Target, phycobilisome degradation protein NblA from Oscillatoriales: MTGMQSQENLNSASVEEMVKRIFINRKITRADQRRFMAAMMSKEALTMEEHEQIDRVFDGLRRGVLRVVD

Starting nanobody: EVQLVESGGGLVQPGGSLTLSCAASGSIADADAVAWYRQAPGKKRELVAGIIILGITNYMDSVKGRFTISRDNAKNSVYLQMNSLRAEDTAVYYCAAAFLRSGKPNYWGQGTLVTVSS

Computed backbone of the complex, before any changes:
Amino acid sequence: MTGMQSQENLNSASVEEMVKRIFINRKITRADQRRFMAAMMSKEALTMEEHEQIDRVFDGLRRGVLRVVD
Amino acid sequence: EVQLVESGGGLVQPGGSLTLSCAASGSIADADAVAWYRQAPGKKRELVAGIIILGITNYMDSVKGRFTISRDNAKNSVYLQMNSLRAEDTAVYYCAAAFLRSGKPNYWGQGTLVTVSS
Repeated sequence: MTGMQSQENLNSASVEEMVKRIFINRKITRADQRRFMAAMMSKEALTMEEHEQIDRVFDGLRRGVLRVVD
Repeated sequence: EVQLVESGGGLVQPGGSLTLSCAASGSIADADAVAWYRQAPGKKRELVAGIIILGITNYMDSVKGRFTISRDNAKNSVYLQMNSLRAEDTAVYYCAAAFLRSGKPNYWGQGTLVTVSS
């Protein structure tokens, strides 16, 4: 039974693809925010890659490169 | 180390209102996100509302327009104003804080029960 490992691998790939799309479009959706919040709160520790990807998004918001959309 | 303590839960009639409070024992001013989650019996914990950087808020669809998350940094507290309550809002509500930049772990409160009885 490998459900946790499969979800973790899928979530990591999903986070990377989501962040790539966000920066290409320069927009973050409300659904994206909920997925980020879930990722941040679902584990005691994020992977280094997940931490870097979320930090990039927050930095993009802080610097005005990304816009929040519905 | 931060401790989060929720309060304000209770029994309320449908259509009623409650304000949940989350008092932090340590500073949450440097938290990258603060949030309220809820978990109904037999259900998975779900995000209700959150605040990330720049005061950007997010709400689950079923509570948008009825619930308002806010924070008061001077009181080191987070609030959830809940209006027009429905039976489906019955759950244990948890306060949470995330600290990506400071390297602190995420913190969760112990929860406060909200019961909406019809």

Every structure and outcome here reflects a model's prediction of the interface, not a laboratory measurement.

## Variant 1

In the binder, D32 and A33 (CDR1) touch target F58 and M37 respectively, and N106 (CDR3) hydrogen-bonds to target M40's backbone. What do D32M, A33V and N106Y do?

Prediction: The variant is less likely to bind than the starting design, which remains the incumbent. The model cannot place it reliably, leaving the cause open.

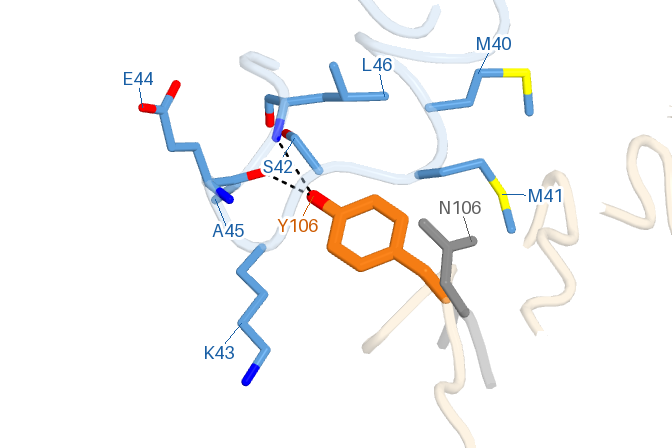
N106Y, old side chain gray and new orange, with target M40 through L46 in blue. Throughout, dashed lines are the polar contacts of just the one model drawn; the discussion ignores those that don't recur across predictions.

## Variant 2

In CDR2, I52 touches target F58, I56 target L61 and V68, and N58 target R30 and Q33. CDR3's R101 lies near target R62. How do I52M, I56Y, N58Q and R101D fare?

Prediction: They are damaging, and no dependable pose emerges. Removing a like-charge pairing is apparently not enough to carry this set.

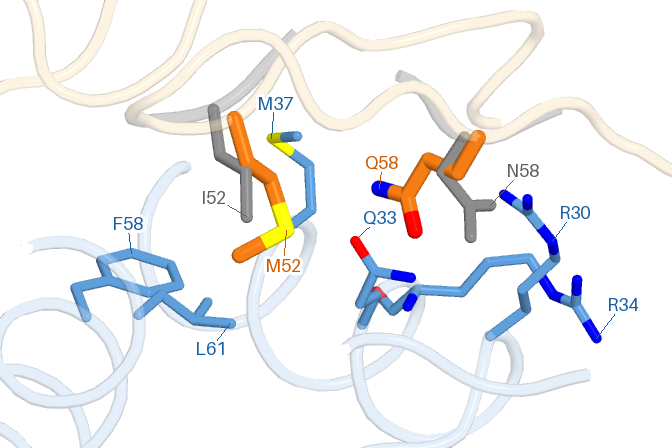
N58Q and I52M with target R30, Q33 and F58.

## Variant 3

CDR2's T57 grazes target Q33, CDR3's A98 meets target M40 and M41, and binder N58 and N106 hydrogen-bond to the target backbone. What follows from T57I, N58D, A98L and N106Q?

Prediction: The mutations are tolerated, and the incumbent stays. In a shifted pose, D58 forms a salt bridge with target R34, while I57 and Q106 hydrogen-bond to target R30 and K43. New polar contacts may offset those lost.

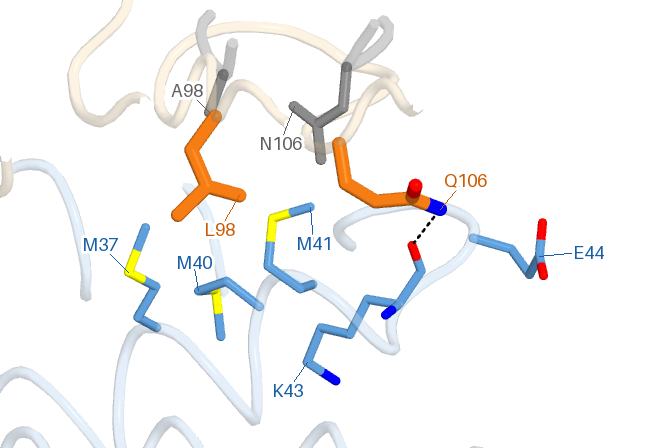
N106Q and A98L with target M40, M41 and K43.

## Variant 4

Binder A33, I52, L54 (CDR2) and N106 contact target M37, F58, L61 and M40 respectively. What about A33F, I52L, L54I and N106I?

Prediction: Binding becomes less likely, with no reliable pose. Phenylalanine may crowd position 33, and isoleucine cannot supply N106's side-chain hydrogen bond.

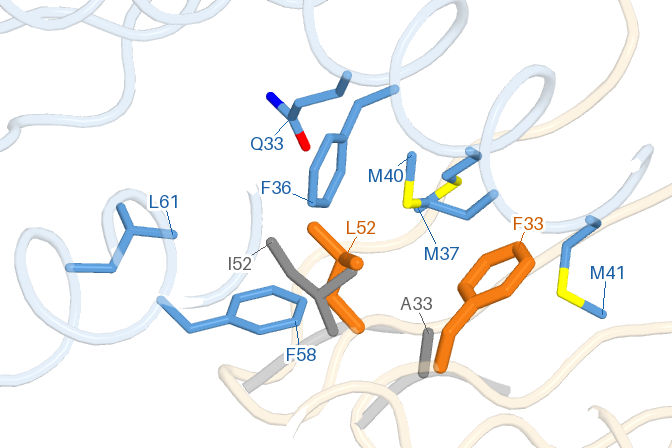
I52L and A33F with target M37 and F58.

## Variant 5

CDR1's V34 brushes target M37. CDR2's I53 rests against target F58, L61 and R62, sharing L61 with binder L54. What do V34T, I53L and L54I change?

Prediction: Binding is about as likely, so the incumbent stays. L53 meets target V57, F58 and L61, and the new I54 meets target L61 and R62, plausibly preserving the hydrophobic cover.

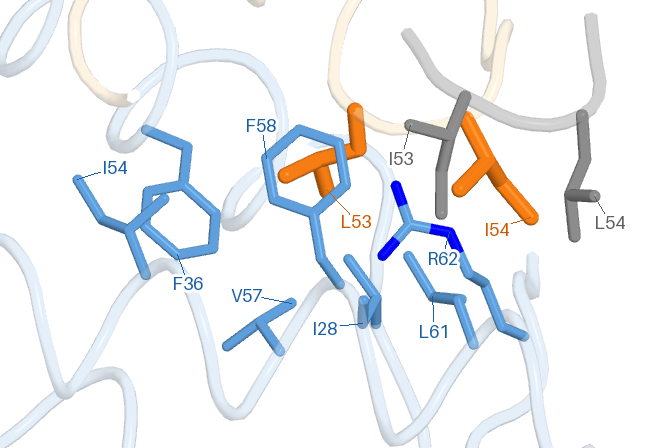
I53L and L54I with target V57, F58, L61 and R62.

## Variant 6

Binder I52 and I53 both touch target F58. How do I52L and I53V compare?

Prediction: The pair is tolerated but not adopted. L52 turns toward target Q33 and M37, while V53 keeps target F58, L61 and R62, suggesting that a smaller aliphatic residue suffices.

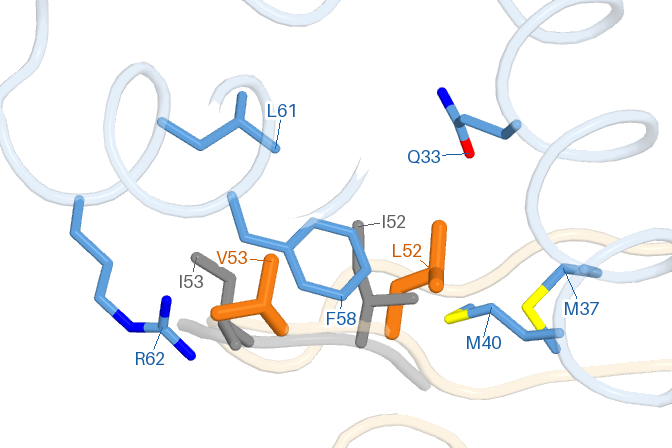
I52L and I53V with target Q33, M37 and F58.

## Variant 7

CDR3's L100 nestles among target M40, H51, I54 and F58. Binder A35 (CDR1) skims target M37 and M41, A98 meets target M40 and M41, and I53 covers target F58. What comes of A35Y, I53Y, A98I and L100N?

Prediction: This variant is far less likely to bind, and its placement is uncertain. Added bulk and a polar amide in a largely hydrophobic pocket are both plausible causes.

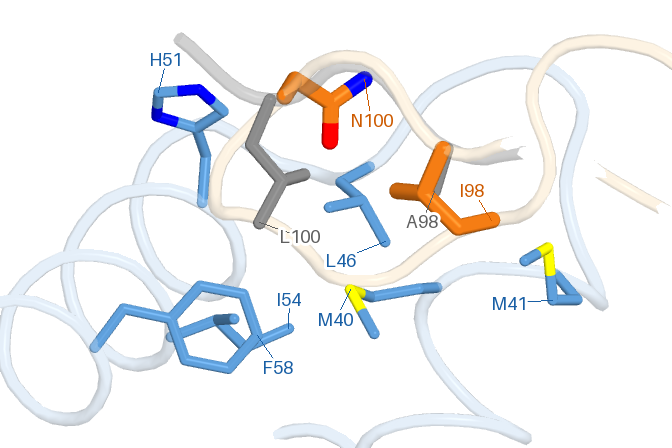
L100N and A98I laid onto the incumbent's pose, with target M40, M41 and I54.

## Variant 8

Binder R101 sits near target R62, and N106 bonds to target M40's backbone. What happens with R101G and N106Y?

Prediction: The pair is damaging, leaving no trustworthy pose. N106Y also appears in variant 1, which casts suspicion on trading a small amide for a ring.

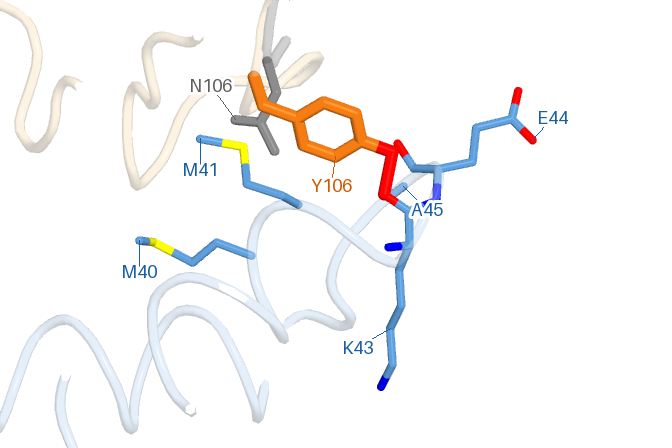
N106Y with target M40, M41 and K43.

## Variant 9

Binder I52 touches target F58, while S102 and K104 (CDR3) have no lasting contacts. How do I52L, S102D and K104L fare?

Prediction: More likely to bind, this becomes the incumbent. L104 reaches target L46 and H51, L52 meets target Q33 and M37, and binder R101 no longer lies close to target R62. Since I52L was tolerated in variant 6, the added hydrophobic contact at 104 is a plausible, unisolated cause.

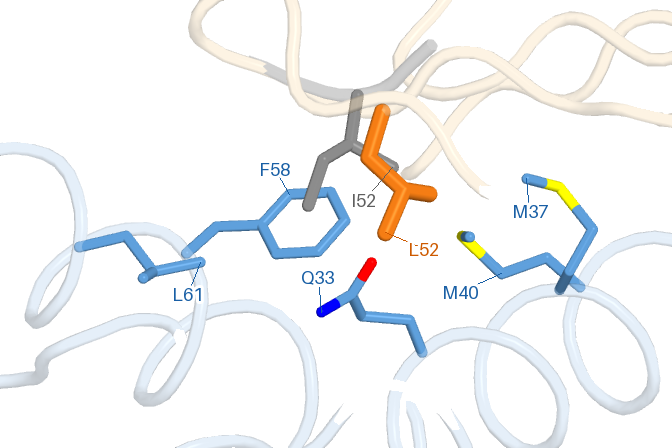
I52L with target Q33, M37 and F58.

## Variant 10

Binder V34 and I51 (CDR2) graze target M37, R101 now grazes target H51, and G103 (CDR3) has no steady partner. What do V34L, I51L, R101G and G103K do?

Prediction: They are advantageous, and all four carry forward. None gains a firm contact, so the contacts do not explain the improvement.

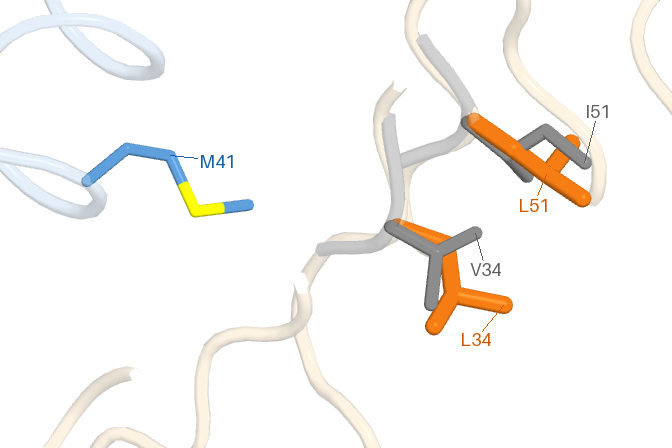
V34L and I51L with target M41.

## Variant 11

Binder D32 touches target F58 and now forms a salt bridge with target R62, which binder I53 also contacts. What about D32S and I53V?

Prediction: Binding is less likely. Both positions keep target F58 but lose R62, and binder L100 loses its backbone hydrogen bond to target H51. With valine tolerated earlier, the missing charge is the likelier cause.

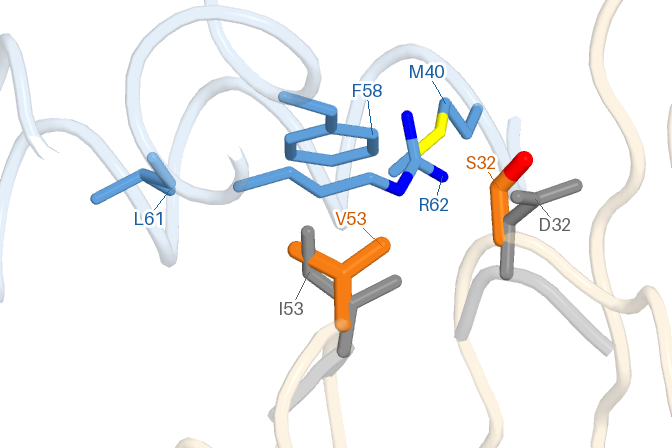
I53V and D32S with target F58, L61 and R62.

## Variant 12

Binder A33 touches target M37 and M40, L34 grazes target M37 and M41, I53 covers target F58, and N58 hydrogen-bonds to target R30, Q33 and R34. What follows from A33F, L34M, I53W and N58Q?

Prediction: The set is severely damaging, with no convincing pose. Two large rings may not fit, and the longer amide may misalign hydrogen bonds.

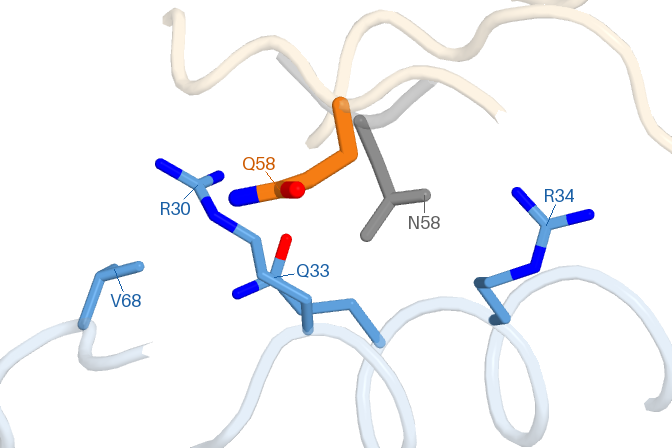
N58Q laid onto the incumbent's pose, with target R30, Q33 and R34.

## Variant 13

Binder I56 lies against target L61 and V68, and L100 against target M40, H51, I54 and F58. How do I56T and L100D compare?

Prediction: Binding is far less likely. The pose is unresolved, but both mutations make hydrophobic contact points polar, and burying aspartate's charge would be especially costly.

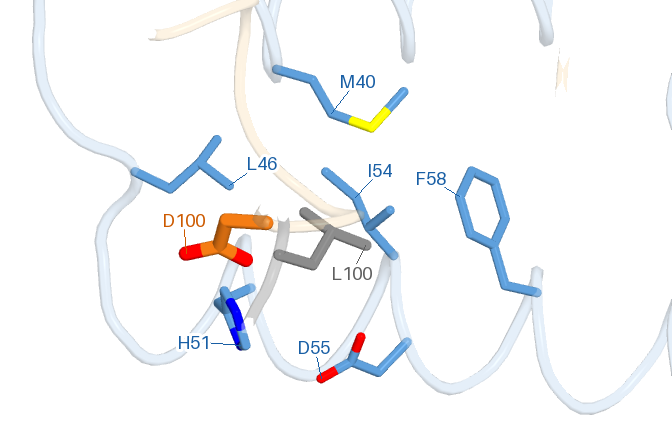
L100D laid onto the incumbent's pose, with target M40, I54, D55 and F58.

## Variant 14

Binder D32 pairs with target R62, L52 touches target Q33 and M37, and N58 bonds to target R30, Q33 and R34. What do D32S, L52I and N58L do?

Prediction: Together they are strongly damaging. I52 returns to target F58, and L58 rests on target Q33 and R34 without hydrogen bonds. Losing those bonds along with the salt bridge probably contributes.

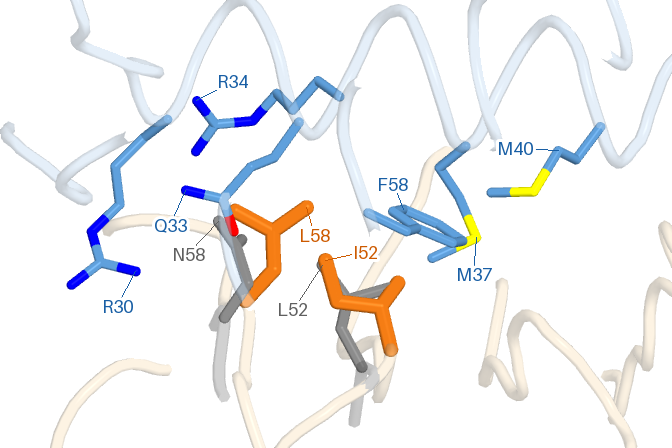
N58L and L52I with target Q33, R34 and F58.

## Variant 15

Binder D32 and I53 share target F58 and R62, while N58 bonds to target R30, Q33 and R34. What happens with D32S, I53V and N58L?

Prediction: The variant is less likely to bind. S32 makes only glancing contact, V53 keeps just target F58, and L58 meets target Q33, R34 and M37. Nonpolar contact again seems a poor substitute for polar bonds.

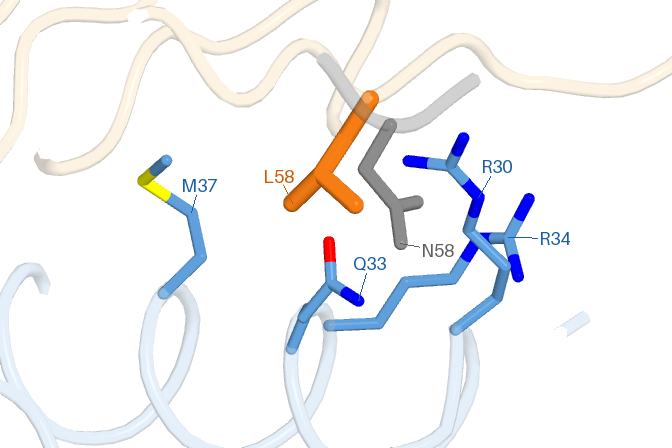
N58L with target R30, Q33, R34 and M37.

## Variant 16

CDR1's D30 has no stable contact, binder I53 covers target F58, L61 and R62, and N58 bonds to target R30, Q33 and R34. How do D30G, I53V and N58L fare?

Prediction: They are damaging. V53 keeps its partners, but L58 loses the hydrogen bonds. Binder D32, though unchanged, also loses its salt bridge, so either loss could matter.

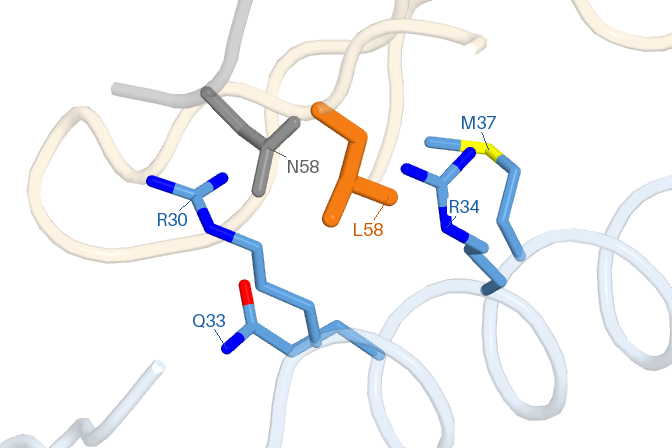
N58L with target R30, Q33 and R34.

## Variant 17

Binder D32, I53 and L100 all touch target F58, and the first two also reach target R62. What comes of D32E, I53D and L100Q?

Prediction: Binding becomes far less likely, and the model settles on no pose. Polar side chains at 53 and 100 probably suit this hydrophobic surface badly.

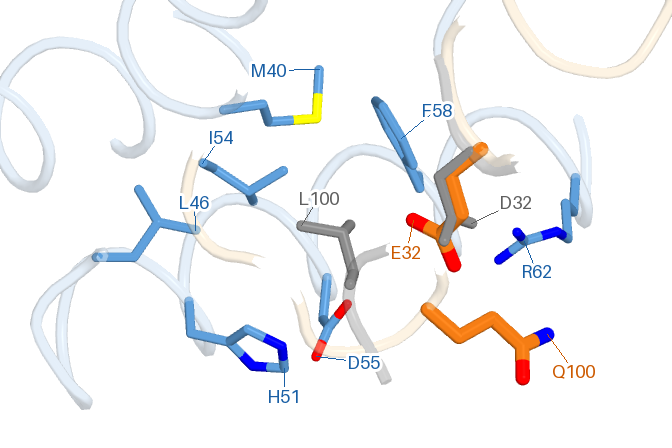
L100Q and D32E laid onto the incumbent's pose, with target M40, F58 and R62.

## Variant 18

Binder I53 contacts target F58, L61 and R62, while P105 (CDR3) has no regular partner. What about I53V and P105V?

Prediction: The pair is advantageous and joins the incumbent. V53 keeps all three partners, and V105 gains none. Binder L52 and L54 add contacts with target F58 and R62, and G101's backbone bonds to target H51. The loops may settle more favorably, though neither mutation is isolated.

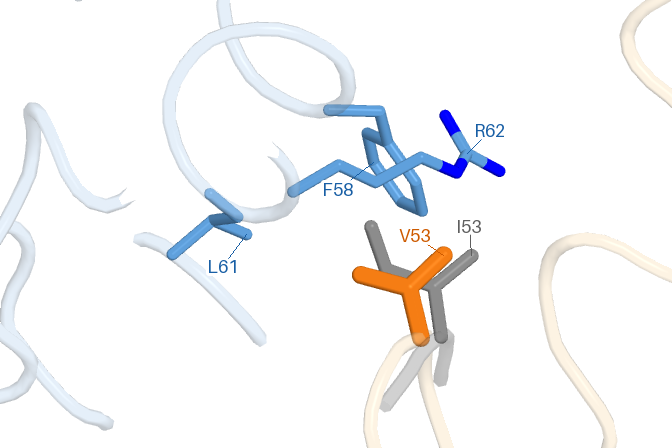
I53V with target F58, L61 and R62.

## Variant 19

In CDR3, A96 touches target M41, L100 sits against target M40, I54 and F58, and G101's backbone bonds to target H51. What do A96P, L100I and G101A do?

Prediction: The variant is far less likely to bind. The contacts persist, and I100 even adds target D55, so they do not explain the drop. Backbone strain from adding proline or losing glycine is one possibility.

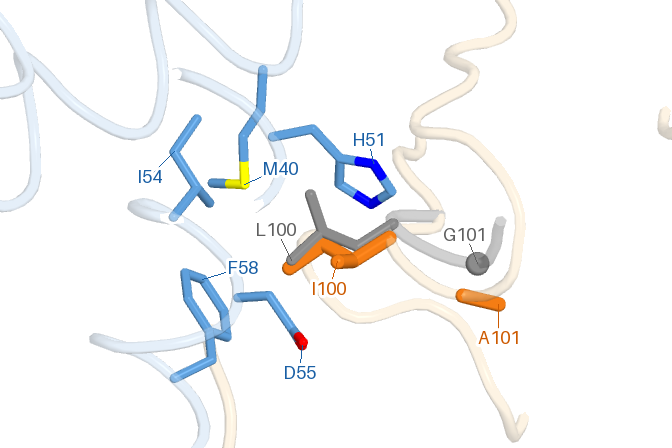
L100I and G101A with target H51, I54, D55 and F58.

## What the predictions favor

The best design is variant 18: EVQLVESGGGLVQPGGSLTLSCAASGSIADADALAWYRQAPGKKRELVAGLLVLGITNYMDSVKGRFTISRDNAKNSVYLQMNSLRAEDTAVYYCAAAFLGDKLVNYWGQGTLVTVSS

It carries V34L, I51L, I52L, I53V, R101G, S102D, G103K, K104L and P105V. By the model, it is far more likely to bind than the start, with moderate confidence in its interface.

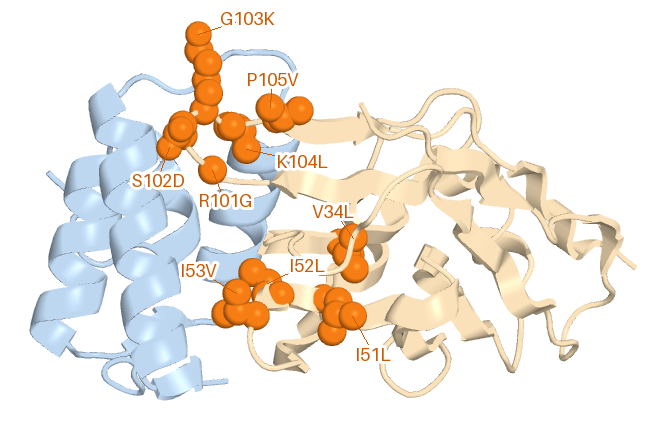
The final complex, target pale blue and binder pale orange, with side chains that differ from the start as orange spheres.

The predictions favor medium-sized aliphatic side chains over the target's hydrophobic surface. Binder L52, V53 and I56 together cover target M37, F58, L61 and V68, while binder L100 and L104 cover target M40, L46, I54 and F58. Binder Y37, A96, A98 and W108 surround target M41.

They also favor polar anchors: an acid at binder 32 facing target R62, asparagine or aspartate at binder 58 facing target R34, and an amide at binder 106 for the target backbone.

Because the mutations come in groups, the cautions are inferences: avoid polar residues at binder 100, aromatic rings at 33, 53 and 106, leucine at 58, and loss of the charge at 32.